# Fitting a minibinder to an HK97 gp10 family phage protein

A tyrosine near the C-terminus stands out in a site otherwise rich in isoleucines. It belongs to the target, an HK97 gp10 family phage protein from unclassified Eubacteriales, against which an 87-residue minibinder was mutated.

Target sequence: MIMVGIKITGIREIESNLNKIIKGTVEKEEKALLEAGELLKKEMQKEVNVSGKKQKHIRDDIKVSTVKEDEYGIKEISVGPGKETGWRAKFLEYGTSKMTAKPFMEKAYRNVKDQIKKKIEGVYKI

Starting binder: SLLSEQAEAIIRAAEEAGATPHFQLYQDKDTGDRWLLLVTARRDDKGRPVYRAELYRLRDGERRPTRPYRTLELNAAVYRALVQAIQ

The predicted pose of the binder on its target:
């Protein structure tokens, strides 16, 4: 039986393998975040139409951000309406004193959160 | 058993500093040098996770810990990928 614990290789190969794993994992992580973002974007587009109005301007302004890192090094994206419709989308989502909330973004997230979780968790498998 | 006294000392030092260690031993096929890849997770003073990969060149007959040849700071996804790769 071969005892696991020592690999025969060279220092250049050790460093090359580390770099490959790091780069490959970073690429997988970013791809998974962007794919999850597109899934959420499509669901938001669907839900804003169902909210009782055809909200073409909001639907067409829903965007997926580039991948960013927070102060802890955790990768993240943002999904939602851009500058052109953001204030109108906030009123629709949260309502006002004169308008009942129709939270399409919250509902879209609830509809797809398990799919998003699966997609993100898949990054840890090599 | 397979670990030299130096490698054990390096791993123990990480554990005493509060890190969770994972490791892989290598032997250079050309020079015979032995290397320790140590992949660690710990918490900083604010409870935030800190992940590192450290590569040590081991010296025959040495018992004391040494400084790493290379240190890489990792995010959580890379940490988990490296741990899985060295199991």
């Amino acid at each position: 039986m071969i005892m696991v614990g020592i690999k025969i290789t060279g220092i250049r190969e050790i460093e090359s393998n580390l770099n490959k794993i790091i780069k490959g994992t970073v690429e997988k992580e970013e791809k998974a975040l962007l794919e999850a973002g597109e899934l959420l974007k499509k669901e938001m587009q669907k839900e804003v139409n169902v909210s009782g109005k055809k909200q073409k301007h909001i639907r067409d302004d829903i965007k997926v951000s580039t991948v960013k890192e927070d102060e802890y090094g955790i990768k993240e994206i943002s999904v939602g309406p851009g500058k052109e419709t953001g204030w109108r989308a906030k009123f629709l989502e949260y309502g006002t004193s004169k308008m009942t909330a129709k939270p399409f973004m919250e509902k879209a997230y609830r509809n797809v959160k398990d799919q998003i979780k699966k997609k993100i968790e898949g990054v840890y498998k090599i | 058993s397979l670990l030299s006294e130096q490698a054990e000392a390096i791993i123990r030092a990480a554990e005493e500093a509060g890190a969770t260690p994972h490791f892989q031993l290598y032997q250079d096929k050309d020079t015979g040098d032995r290397w320790l890849l140590l992949v660690t997770a710990r918490r900083d003073d604010k409870g935030r996770p800190v992940y590192r990969a450290e590569l040590y060149r081991l010296r025959d007959g040495e018992r004391r810990p040494t400084r790493p040849y290379r240190t890489l700071e990792l995010n959580a996804a890379v940490y988990r990928a490296l741990v899985q790769a060295i199991q």

Nothing here was measured: the structures were predicted, and each effect on binding was a computational judgment of the modelled interface.

At the start, the binder's first strand and the loop after it paired with the target backbone from Gly5 to Thr9. The face of its sheet covered target Ile11, Ile14 and Leu18, while its second helix lay against target Ile21, Ile22, Thr25 and that tyrosine, Tyr124.

## 1. Leu25Glu and Asn75Leu

Where Leu25Glu and Asn75Leu were made, predicted affinity fell sharply, and the binder could not be placed reliably. Binder Leu25 had rested on target Ile6 within the strand pairing, and binder Asn75 had hydrogen-bonded to target Glu29. A charge beside isoleucine or the missing amide could each explain the loss. The starting binder remained the working design.

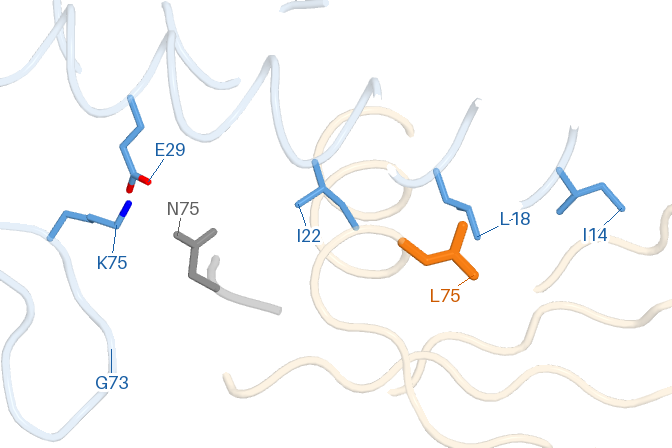
Asn75Leu overlaid on the earlier pose, with the old side chain gray, the new one orange, and target residues including Ile22, Glu29 and Lys75 blue. These views use one predicted model apiece and draw its polar contacts as dashes; the description keeps to bonds found in a majority of the models.

## 2. Arg34Gln

Introducing Arg34Gln improved predicted binding. On the binder's second strand, the arginine had made no lasting contact, and the glutamine only grazed target Ile6. Binder Lys29 gained contact with target Thr9 and Gly10, while binder Ala81 lost target Ile126. These shifts did not clearly explain the gain, but the variant became the working design.

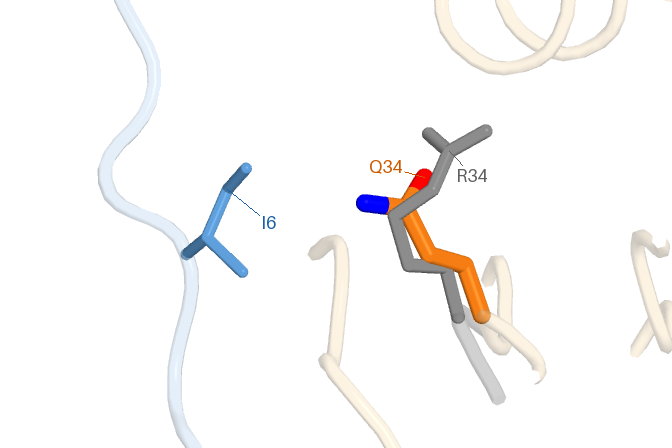
Arg34Gln with target Ile6.

## 3. Pro49Val, Arg80Tyr and Ala81Val

The model estimated that Pro49Val, Arg80Tyr and Ala81Val together boosted binding. In the binder's third strand, Pro49 had had no steady partner, whereas Val49 formed a backbone hydrogen bond with target Glu71 and leaned on target Tyr72. Replacing proline frees a backbone NH, which may have helped. Binder Tyr51 and Asp28 also gained hydrogen bonds to the backbones of target Tyr72 and Ile11, respectively.

On the second helix, binder Tyr80 kept the arginine's contact with target Tyr124, and the larger Val81 reached beyond target Thr25 to Tyr124 and Ile126. The credit could not be divided, and all three mutations were carried forward.

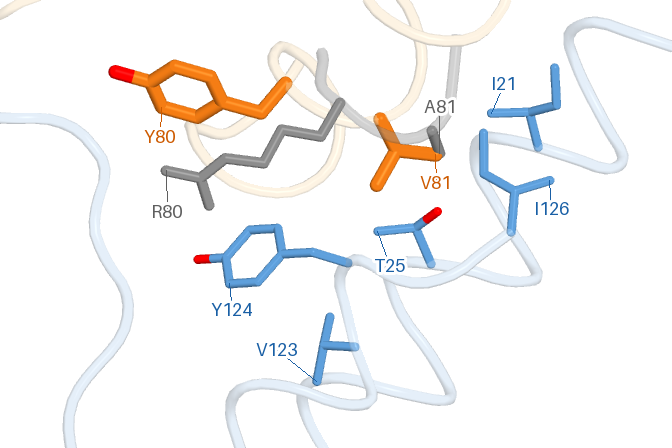
Ala81Val and Arg80Tyr with target residues including Thr25, Tyr124 and Ile126.

## 4. Gln24Leu and Leu25Thr

The predicted outcome of Gln24Leu and Leu25Thr was a large loss of binding, with no dependable complex. Binder Gln24 had hydrogen-bonded to the backbone of target Gly5, which a leucine side chain cannot do. Threonine at binder position 25, like glutamate earlier, offered target Ile6 a less hydrophobic partner. Either could have loosened the strand pairing, and neither was kept.

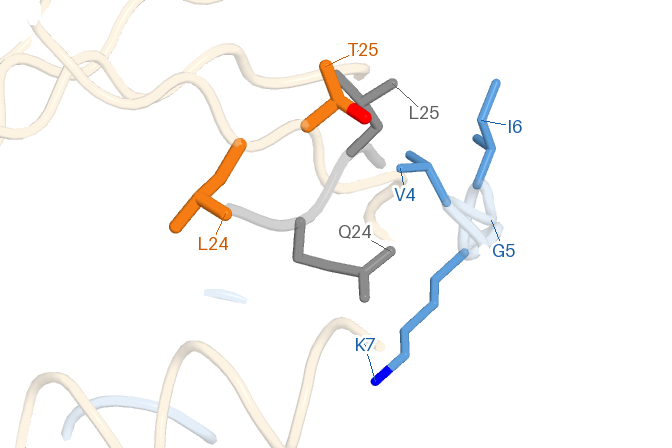
Leu25Thr and Gln24Leu overlaid on the earlier pose, with target Val4 through Lys7.

## 5. Glu5Pro

Compared with the working design, the binder carrying Glu5Pro showed essentially unchanged predicted affinity. Neither residue at this position in its first helix engaged the target consistently, and the glutamate stayed.

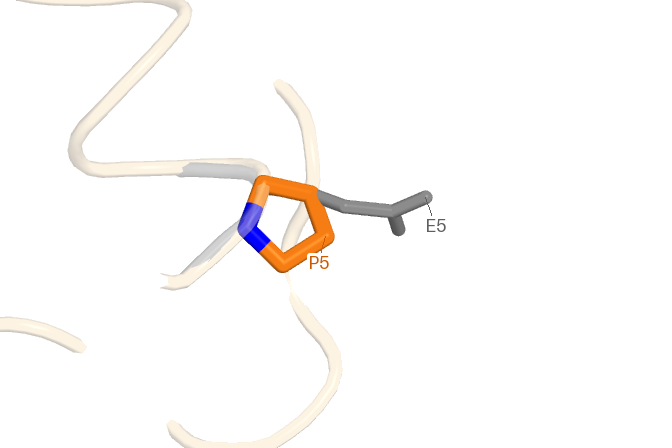
Glu5Pro, with no target residue near enough to draw.

## 6. Lys29Phe, Val49Thr and Leu55Lys

Where Lys29Phe, Val49Thr and Leu55Lys were made, computed affinity dropped steeply and the binding mode became uncertain. Binder Lys29 and Val49 had bonded to target Thr9 and Glu71 through backbone atoms, which their replacements still had. That made Leu55Lys a natural suspect, since it put a charge where leucine had covered target Ile11 and Ile14, but its effect was not isolated. All three were dropped.

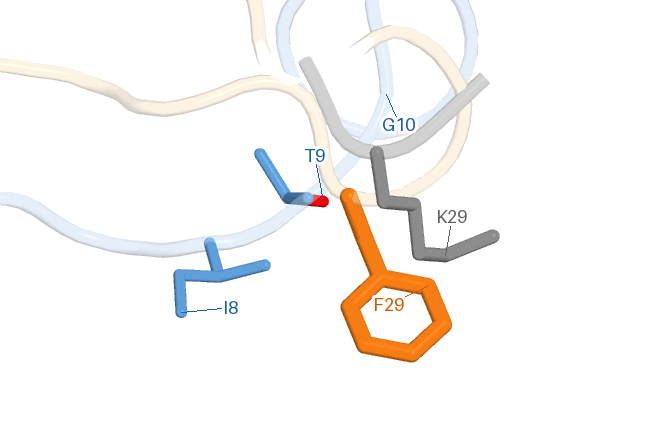
Lys29Phe overlaid on the earlier pose, with target Ile8, Thr9 and Gly10.

## 7. Asp28Asn, Ala77Leu and Val81Tyr

Introducing Asp28Asn, Ala77Leu and Val81Tyr brought a large decline in predicted binding and left no trustworthy pose. Binder Ala77 and Val81 had both fitted against target Tyr124, so bulkier residues may have crowded it. Neutralizing binder Asp28 may also have weakened its bond to the backbone of target Ile11. The working design stood.

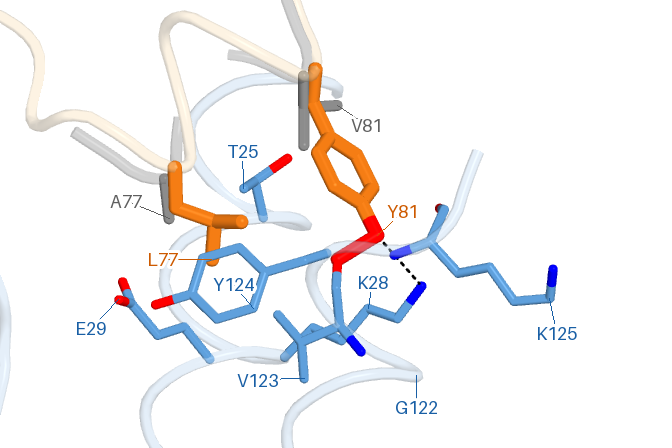
Val81Tyr and Ala77Leu with target residues including Thr25, Glu29 and Tyr124.

## 8. Asp28Glu and Ala77Leu

The model estimated that Asp28Glu with Ala77Leu greatly diminished binding, and it settled on no convincing complex. The recurrence of Ala77Leu suggested limited room beside target Tyr124. However, both variants also replaced binder Asp28, next to target Gly10, so the cause remained open. The pair was discarded.

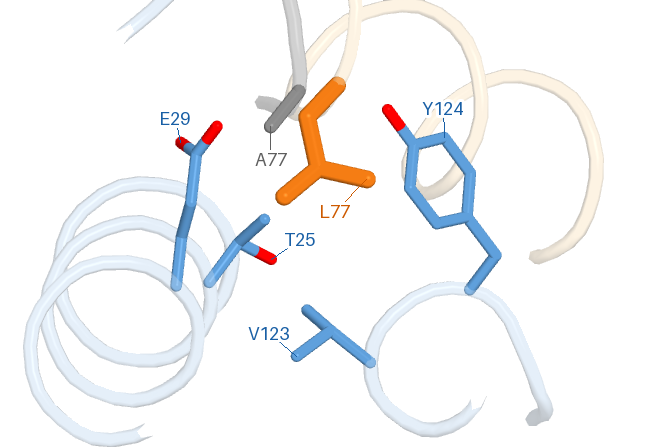
Ala77Leu with target Thr25, Glu29, Val123 and Tyr124.

## 9. Ala76Leu and Leu82Lys

The computed outcome of Ala76Leu and Leu82Lys was a heavy loss of binding, with the binder's placement unresolved. On the second helix, Ala76 had nestled against target Gly73 and Ile74, close enough for a backbone hydrogen bond to the glycine. Binder Leu82 had covered target Leu18 and Ile21. Bulk at the first site or buried charge at the second could have been responsible, and neither mutation was retained.

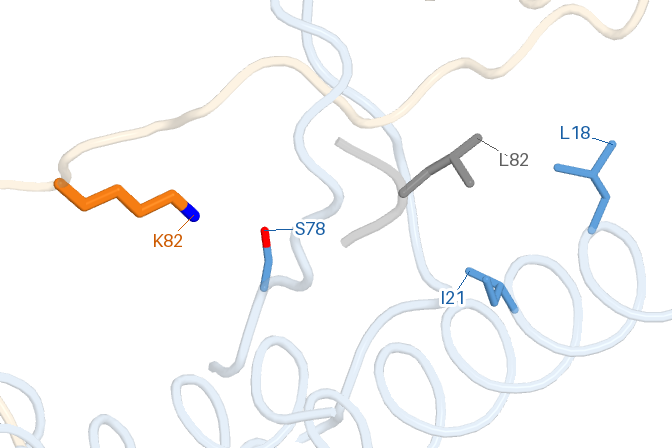
Leu82Lys overlaid on the earlier pose, with target Leu18, Ile21 and Ser78.

## 10. Leu72Tyr and Asn75Ser

Against the working design, the binder carrying Leu72Tyr and Asn75Ser showed much lower predicted affinity and no reliable docking. Tyrosine may have been too large where binder Leu72 had met target Ile22, or serine too short to replace the asparagine's bond to target Glu29. The variant was set aside.

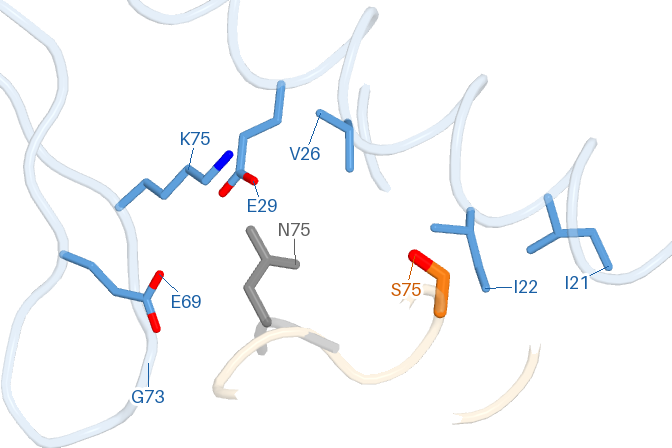
Asn75Ser overlaid on the earlier pose, with target residues including Val26, Glu29 and Lys75.

## 11. Leu55Tyr

Where Leu55Tyr was made, predicted affinity fell a long way. The leucine, on the binder's third strand, had touched target Ile11 and Ile14. Tyrosine kept Ile11, reached target Leu18 and hydrogen-bonded to target Glu15, but it gave up Ile14, and binder Tyr69 lost hold of Ile11. The new contacts apparently did not compensate for a disturbed hydrophobic cluster, and leucine stayed.

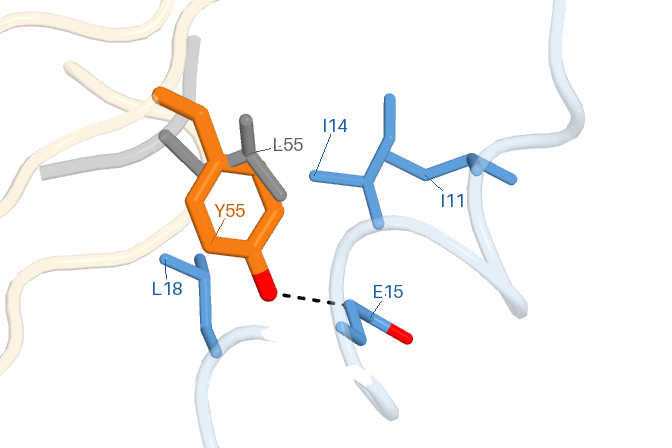
Leu55Tyr with target Ile11, Ile14, Glu15 and Leu18.

## 12. Leu2Tyr, Tyr26Phe and Ala76Asp

Introducing Leu2Tyr, Tyr26Phe and Ala76Asp gave a steep decline in modelled binding. Binder position 2 lost only a faint touch on target Val4, and binder Phe26 retained the tyrosine's contacts with target Lys7, Thr9 and Ile14. Binder Asp76, however, lost the bond to target Gly73 and sat near the like charge of target Glu29. The third strand's hydrogen bonds to target Glu71 and Tyr72 also disappeared. Repulsion was a plausible, unproven cause, and none of the three was kept.

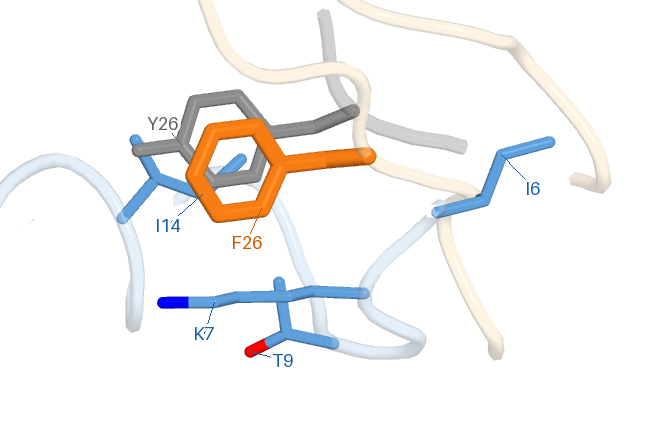
Tyr26Phe with target Ile6, Lys7, Thr9 and Ile14.

## 13. Asn75Ile

The model estimated that Asn75Ile alone severely diminished binding, leaving no well-defined complex. Leucine and serine at this loop position had also appeared in poor variants. All three results fitted a need for an amide able to reach target Glu29, although asparagine may also have shaped the binder's loop. It was retained.

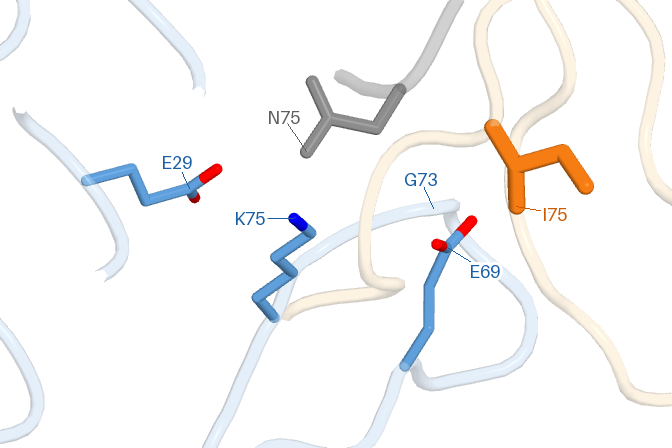
Asn75Ile overlaid on the earlier pose, with target Glu29, Glu69, Gly73 and Lys75.

## 14. Leu72Val and Leu74Phe

The predicted outcome of Leu72Val and Leu74Phe was an improvement in binding. Both positions, in the binder's fourth strand and the following loop, still contacted target Ile22, so one smaller and one larger hydrophobic residue may have fitted it better. Binder Arg70 gained a hydrogen bond to target Asn19, while binder Leu37 parted from target Leu18. Both mutations entered the working design.

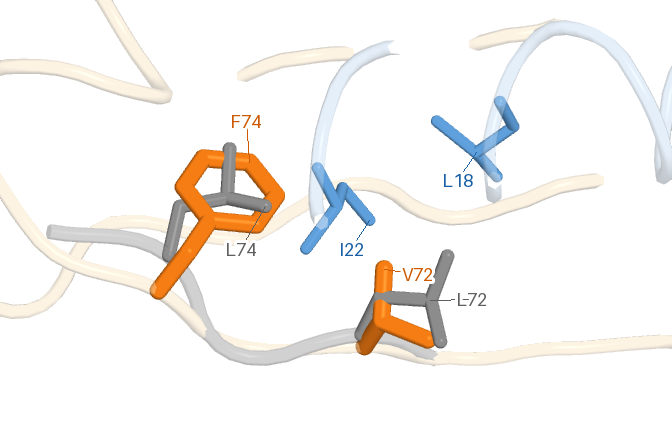
Leu72Val and Leu74Phe with target Leu18 and Ile22.

## 15. Arg63Gly

Compared with the new working design, the binder carrying Arg63Gly showed about the same predicted affinity. This loop position had no steady target partner before or after. Binder Asp28 lost its hydrogen bond to target Ile11, and binder Leu55 its contact there, while binder Lys29 picked up target Gly10. The mutation was not adopted.

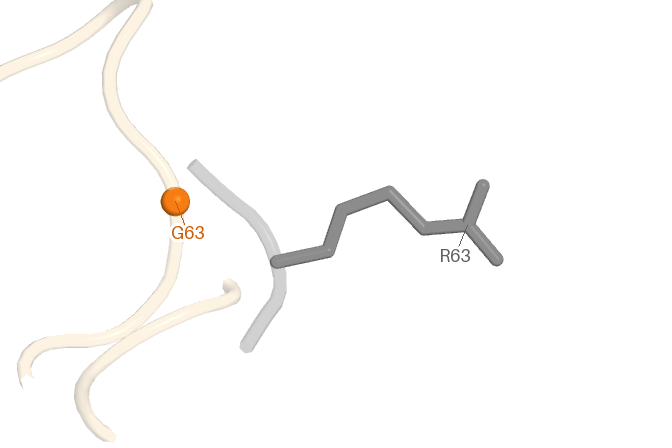
Arg63Gly with the old binder overlaid on the new pose and no target residue in range.

## 16. Glu73Arg and Phe74Met

Where Glu73Arg and Phe74Met were made, predicted affinity was roughly preserved. Binder position 73 stayed out of the interface, and Met74 gave up the phenylalanine's contact with target Ile22. Binder Asn75 gained contact with target Lys75, perhaps compensating, and the previous variant's shifts around target Ile11 recurred. The working design was unchanged.

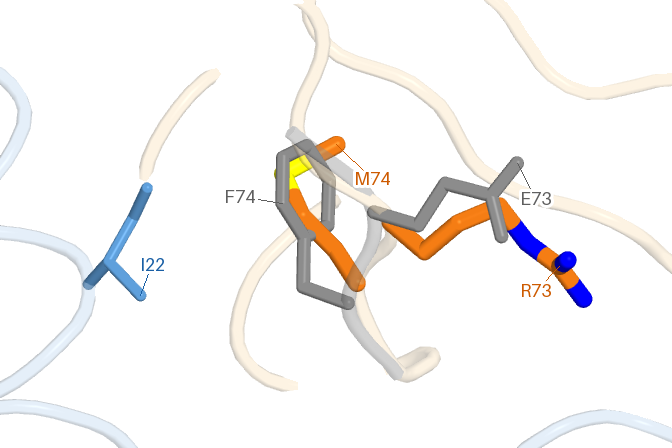
Phe74Met and Glu73Arg with target Ile22.

## 17. Leu2Pro, Arg63Gly and Phe74Met

Introducing Leu2Pro, Arg63Gly and Phe74Met produced no appreciable shift in computed binding. Binder loop positions 2 and 63 made no persistent contacts, and methionine again let go of target Ile22, with the same changes elsewhere. That contact therefore seemed dispensable in these combinations. None of the mutations was carried forward.

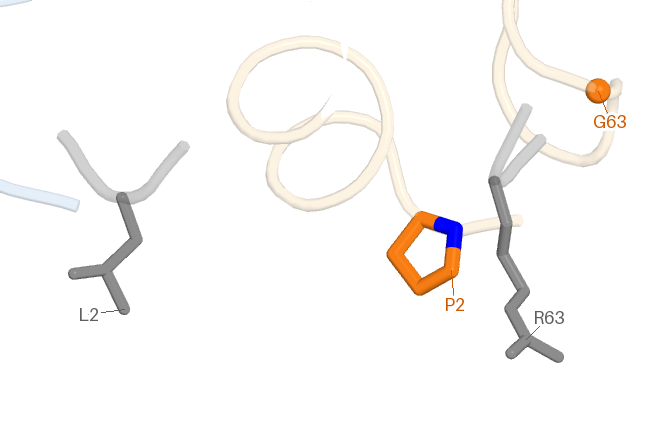
Leu2Pro and Arg63Gly with the old binder overlaid on the new pose and no target residue in range.

## 18. Glu54Arg

The model estimated that Glu54Arg left binding about the same. Neighboring strand residues point in opposite directions, so with binder Leu55 facing the target, this charge reversal probably faced away. Neither side chain held a target contact, and glutamate stayed.

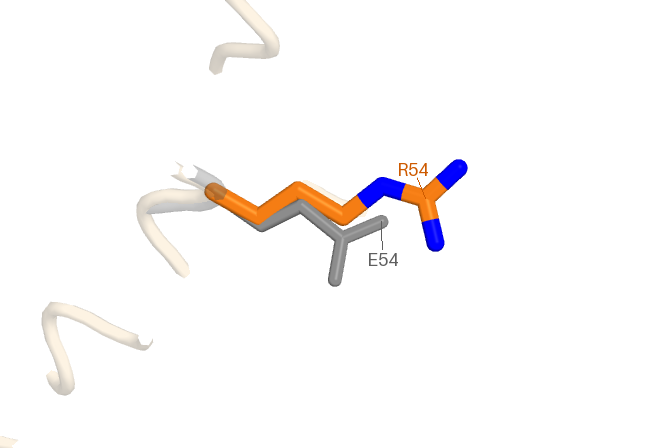
Glu54Arg, with no target residue near enough to draw.

## What the predictions favor

The best design was variant 14, carrying Arg34Gln, Pro49Val, Leu72Val, Leu74Phe, Arg80Tyr and Ala81Val. It was predicted to bind far better than the start, with a confidently modelled interface.

Final binder: SLLSEQAEAIIRAAEEAGATPHFQLYQDKDTGDQWLLLVTARRDDKGRVVYRAELYRLRDGERRPTRPYRTVEFNAAVYYVLVQAIQ

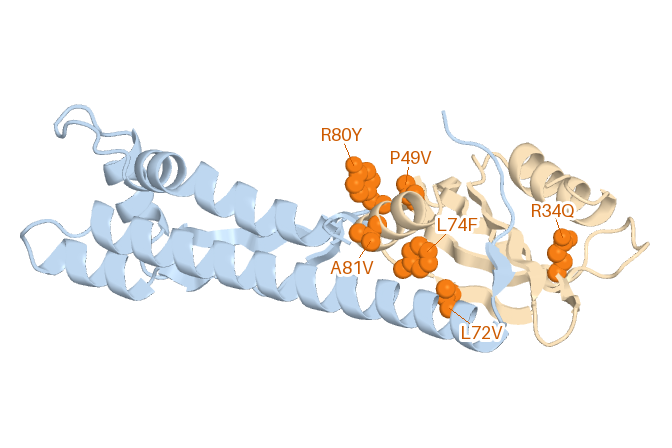
The final complex, with the target pale blue, the binder pale orange and side chains that differ from the start as orange spheres.

The predictions favor a binder that meets this target's backbone in two places: binder residues 24 to 29 along target Gly5 to Thr9, and binder Val49, Tyr51 and Ala76 along target Glu71 to Gly73. They also favor close hydrophobic cover for the target helix, with binder Trp35 and an aliphatic Leu55 over Ile11 and Ile14, binder Leu82 over Leu18 and Ile21, and binder Val72, Phe74 and Val78 around Ile22. Target Tyr124 is best served by the binder's small Ala77, modest Val81 and aromatic Tyr80. Among polar contacts, binder Asn75 facing target Glu29 has the firmest support.

The clearest things to avoid are tyrosine at binder position 55 and isoleucine at 75. Combined mutations also argue, less directly, against polar or charged residues at 25, 55 and 82, bulk at 76 and 77, and an acid near target Glu29. Changes at binder positions 5, 54 and 63, outside the interface, made little predicted difference.